Substitutions in a nanobody designed against a bacterial S4 domain protein

The target was a bacterial RNA-binding S4 domain-containing protein.

Target sequence: MRIDKFLWSVRLFKTRSIASEFCKKGKILIDDYPVKPSRLLKKGDIFMVKKNPVIYTYKVKSLLKNRVGAKLVENYIENLTTKDEMEKLENQKMAYIVMDKGTGRPTKKDRRDLKKILKS

Starting nanobody, numbered sequentially along the chain: EVQLVESGGGLVQPGGSLRLSCAASGFTFGYLELSWVRQAPGKGLEWVATINRIFDYIDYVDSVKGRFTISRDNAKKSLYLQMNSLRAEDTAVYYCAAAKVTGPISNDDFDYRGQGTLVTVSS

All structures and binding outcomes described here were computed predictions, and none was measured experimentally.

The first variant, S106A in CDR3, was expected to leave binding essentially unchanged. Alanine gave up the serine's side-chain hydrogen bonds to target R11 and R67, but it kept the backbone bonds to R11 and rested against that residue. The hydroxyl therefore appeared dispensable. The starting design remained the reference, the best design so far and the basis for the next variant.

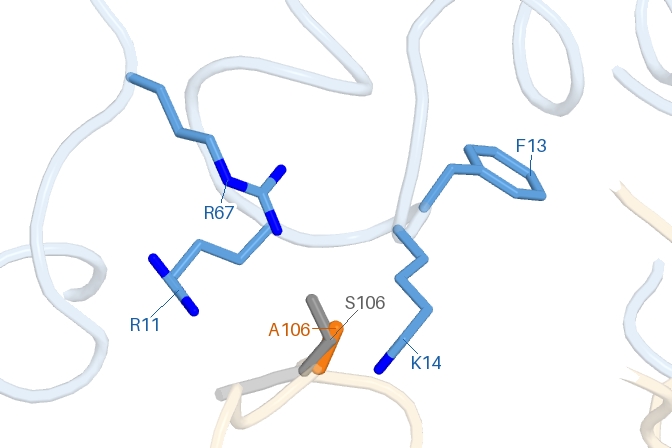
S106A beside target R11, F13, K14 and R67, with the old side chain in gray, the new one in orange and target residues in blue. In every panel, a dashed line is a polar contact in that particular model; the description keeps to bonds found in a majority of the models.

T102G, also in CDR3, was predicted to hurt binding severely. The threonine had only grazed target L89 and K93, so its contacts did not explain why the variant could not be placed reliably on the target. Glycine may have made the loop too flexible to hold its shape.

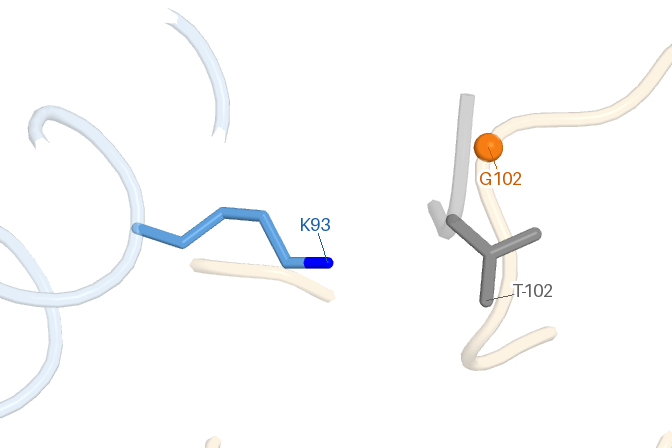
T102G overlaid on the reference pose, near target K93.

In CDR2, F55R was expected to hurt greatly. The phenylalanine had lain against target K51, and with arginine no dependable complex emerged. A ring can cover the hydrocarbon stem of a lysine, whereas arginine probably brought two positive charges together.

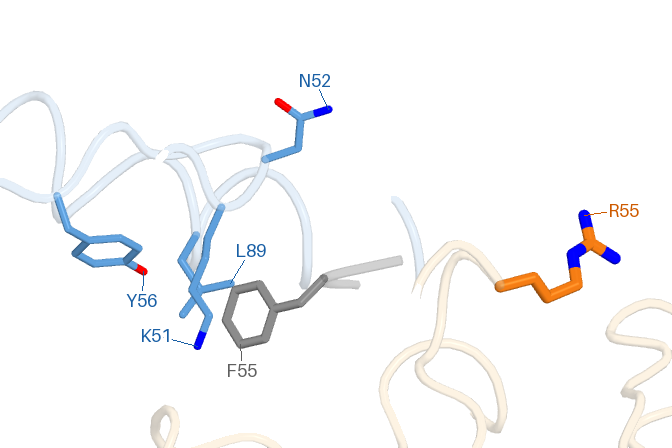
F55R superimposed on the reference pose, with target K51, N52, Y56 and L89.

Together, I58T in CDR2 and S106V in CDR3 were expected to help, and this variant became the reference. Neither residue at binder position 58 made a consistent target contact in this comparison. V106 preserved the backbone hydrogen bonds to target R11 and replaced the serine's side-chain bonds with packing against target R11, F13 and K14. Elsewhere, a salt bridge between binder E33 and target K14 disappeared. The added nonpolar contact was a plausible source of the gain, although neither substitution was tested alone.

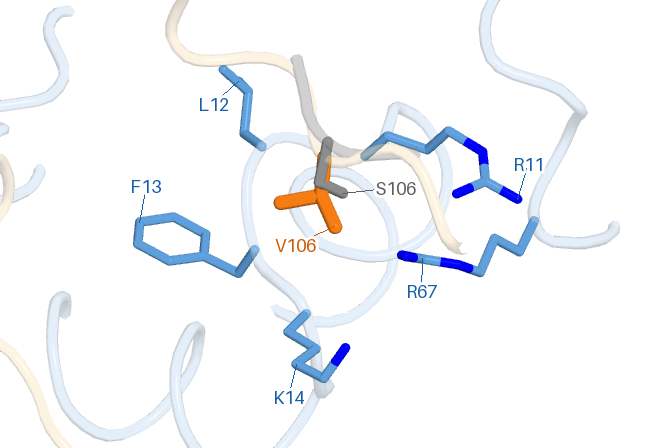
S106V among target R11, L12, F13, K14 and R67.

Combining R53N in CDR2 with P104V in CDR3 was predicted to hurt. The shorter asparagine scarcely reached target Y96, on which the arginine had rested. V104 still met target Y56 but lacked the proline's contact with target L12 and its backbone hydrogen bond to target K51. Binder I105 also exchanged target L12 for A70, binder T28 replaced F27 against target I97, and the salt bridge from binder E33 returned. Looser packing around target L12 and Y96 may have outweighed the new contacts, but the two substitutions could not be judged separately.

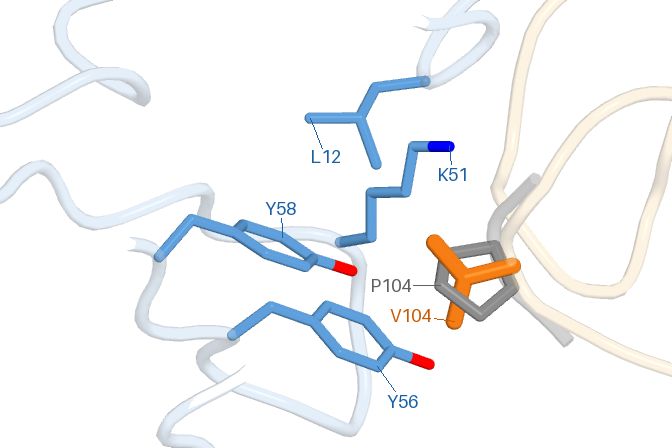
P104V with target L12, K51, Y56 and Y58.

Y31I in CDR1 was expected to help substantially and was carried forward into the new reference. The tyrosine had contacted target K93, I97 and L118. Isoleucine retained only the first two, and a hydrogen bond from the backbone of binder G30 to target D100 was lost, so the contacts alone did not account for the improvement. A compact, branched hydrophobic group may simply have fitted this helical surface better than a large ring with a polar tip.

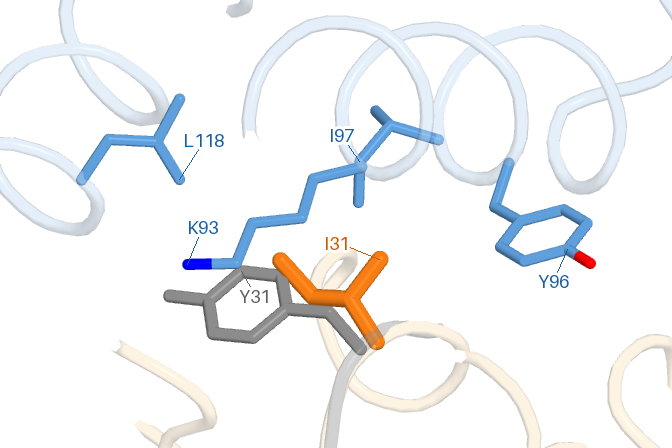
Y31I next to target K93, Y96, I97 and L118.

F55T was predicted to do serious harm. In the current reference the phenylalanine touched both target K51 and L89, while the threonine variant had no reliable binding arrangement. Because threonine is uncharged, the result suggested that the position needed a broad nonpolar surface, beyond merely avoiding a positive charge.

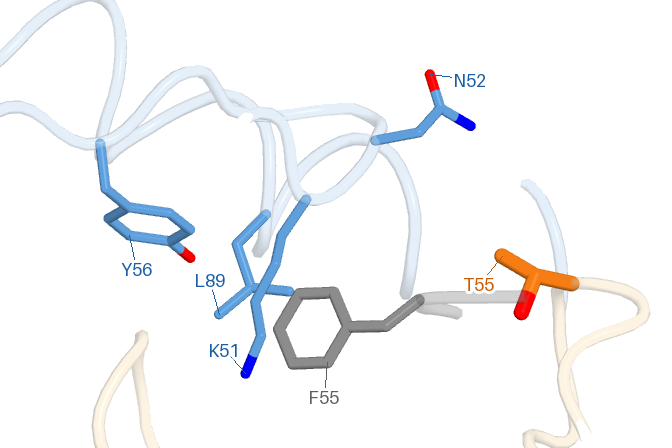
F55T placed on the reference pose, beside target K51, N52, Y56 and L89.

The CDR1 substitution F27R was expected neither to help nor to hurt, and it was not retained. Phenylalanine had packed against target I97, D113 and I117. Arginine instead formed a salt bridge with target D110 while approaching the like charge of target K101, and binder I31 gained contact with target Y96. The new interactions seemed roughly to offset the lost packing and any repulsion.

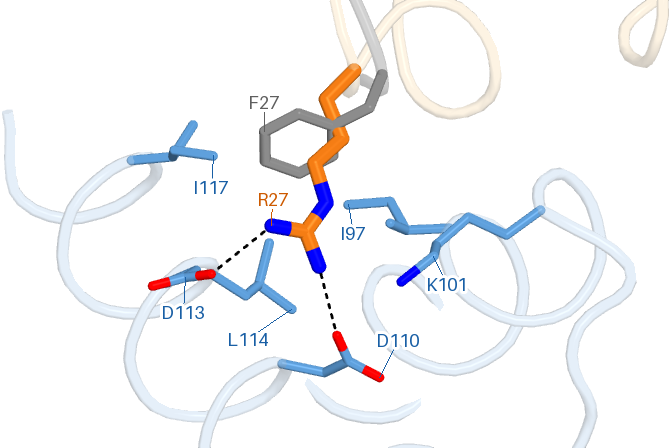
F27R with target I97, K101, D110, D113, L114 and I117.

A variant carrying I54W and T58F, both in CDR2, was expected to hurt binding badly. Binder I54 had sat against target K93 and Y96, whereas T58 had only brushed target I18. With both aromatic residues present, the complex could not be modelled with confidence. Crowding by tryptophan at the more closely packed position was a reasonable explanation, though F58 might have contributed.

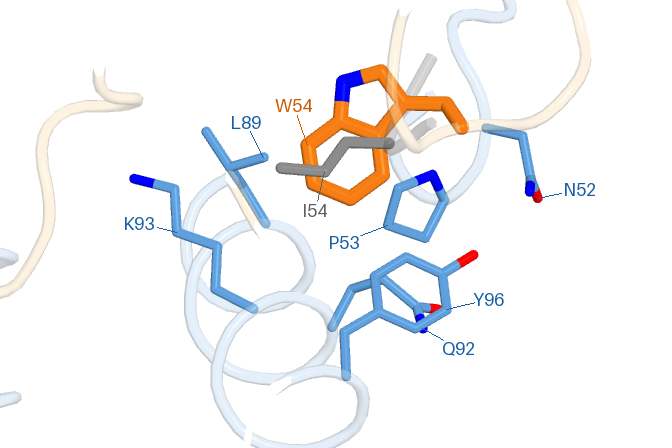
I54W overlaid on the reference pose, among target N52, P53, L89, Q92, K93 and Y96.

The prediction for I31E was that it would hurt markedly. Glutamate kept no lasting contact with the target, whereas isoleucine had engaged target K93 and I97, and binder F27 also lost its hold on I97. No salt bridge formed despite the nearby lysine. This part of the helix appeared to reward nonpolar packing more than an opposite charge.

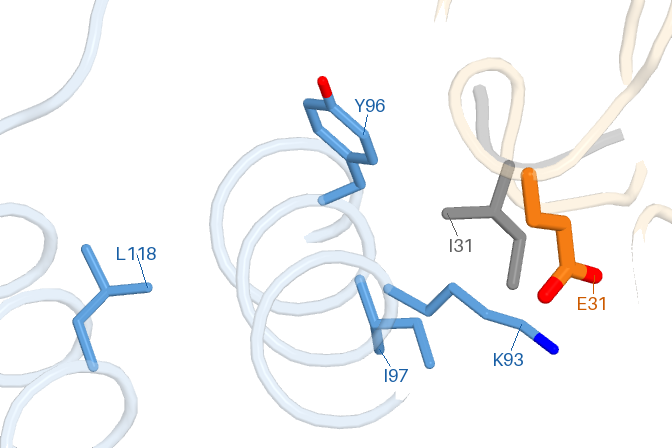
I31E near target K93, Y96, I97 and L118.

The CDR2 pair R53I and Y57L was expected to hurt. I53 still lay against target Y96 but could not reproduce the arginine's salt bridge to target D100. L57 contacted target F22 in place of the tyrosine's partner, target I18, and binder F27 again parted from target I97. Both variants that replaced R53 had fared worse, consistent with a useful role for its length and charge, but each contained a second substitution.

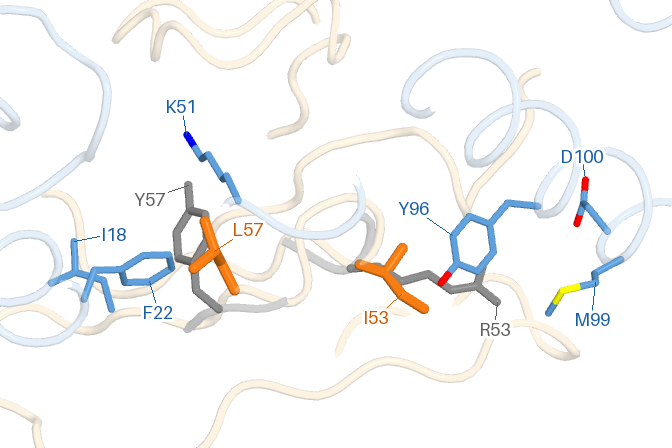
R53I and Y57L with target I18, F22, K51, Y96, M99 and D100.

Introduced together in CDR2, T50I and F55P were predicted to hurt considerably. Neither new residue held a steady contact, whereas T50 had met target K14 and F55 had met target K51 and L89. The surrounding contacts also shifted: binder R53 left target Y96 and D100 for a hydrogen bond to target Q92, binder I54 and Y57 picked up target N52 and F22, respectively, and binder F27 lost target I97. Removal of the ring, perhaps compounded by proline's constraint on the backbone, could explain the result, although the share due to T50I was unknown.

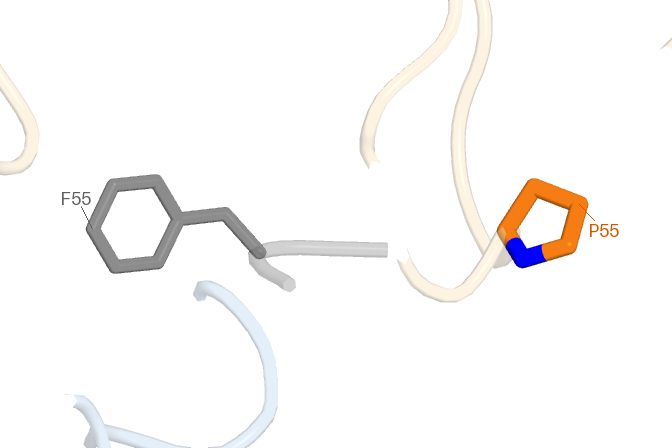
F55P, with the reference binder superimposed on the variant's pose and no target residue near enough to draw.

D108Y in CDR3 was expected to hurt sharply. The aspartate had formed salt bridges with target R11 and R67, and the tyrosine variant yielded no trustworthy placement. A small acidic group probably suited this pair of arginines in a way that a bulky neutral ring could not.

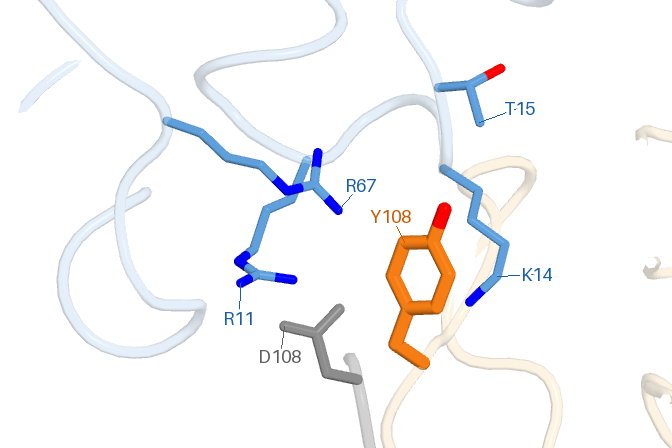
D108Y laid over the reference pose, with target R11, K14, T15 and R67.

With F55E, predicted binding was hurt severely. The phenylalanine had covered target K51 and L89, and glutamate left the nanobody without a well-defined position on the target. Even a charge complementary to the lysine apparently could not replace the ring's packing.

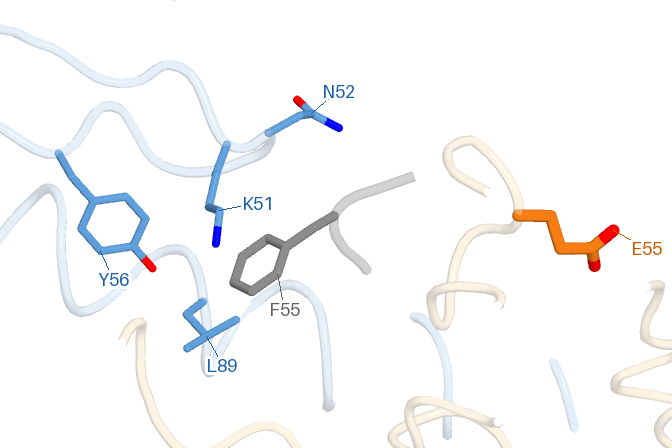
F55E shown on the reference pose, near target K51, N52, Y56 and L89.

I54F was expected to hurt a great deal. Isoleucine had fitted against target K93 and Y96, but phenylalanine gave no convincing complex. Here an aromatic residue at position 54 was damaging without any change at position 58. Since the side chain remained hydrophobic, size or shape was the likely problem.

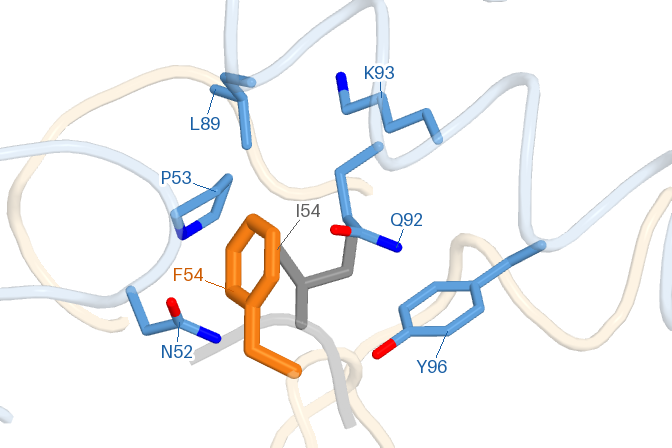
I54F superimposed on the reference pose, with target N52, P53, L89, Q92, K93 and Y96.

The best design overall carried Y31I, I58T and S106V. It was predicted to bind far better than the starting nanobody, and its interface was modelled with confidence.

Final sequence: EVQLVESGGGLVQPGGSLRLSCAASGFTFGILELSWVRQAPGKGLEWVATINRIFDYTDYVDSVKGRFTISRDNAKKSLYLQMNSLRAEDTAVYYCAAAKVTGPIVNDDFDYRGQGTLVTVSS

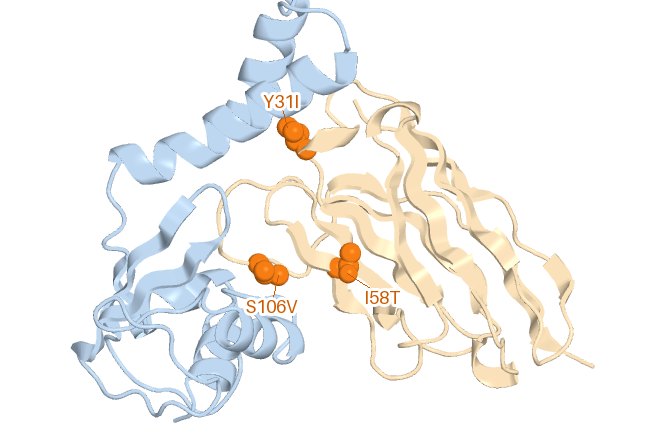
The final complex, with the target in pale blue, the binder in pale orange and the side chains introduced by Y31I, I58T and S106V as orange spheres.

Taken together, the predictions favored compact aliphatic side chains against the target helix bearing K93, Y96 and I97, with isoleucine at binder positions 31 and 54. They also favored phenylalanine at binder position 55 against target K51 and L89, and aspartate at 108 facing target R11 and R67. Support from paired substitutions was less direct for binder V106 against target R11, F13 and K14, binder P104 against target L12 and Y56, binder R53 spanning target Y96 and D100, and binder Y57 against target I18. Binder position 27 accepted either phenylalanine or arginine. The binder changes to avoid were glutamate or a return to tyrosine at 31, aromatic bulk at 54, charged or small residues at 55, glycine at 102, and a neutral ring in place of the acid at 108.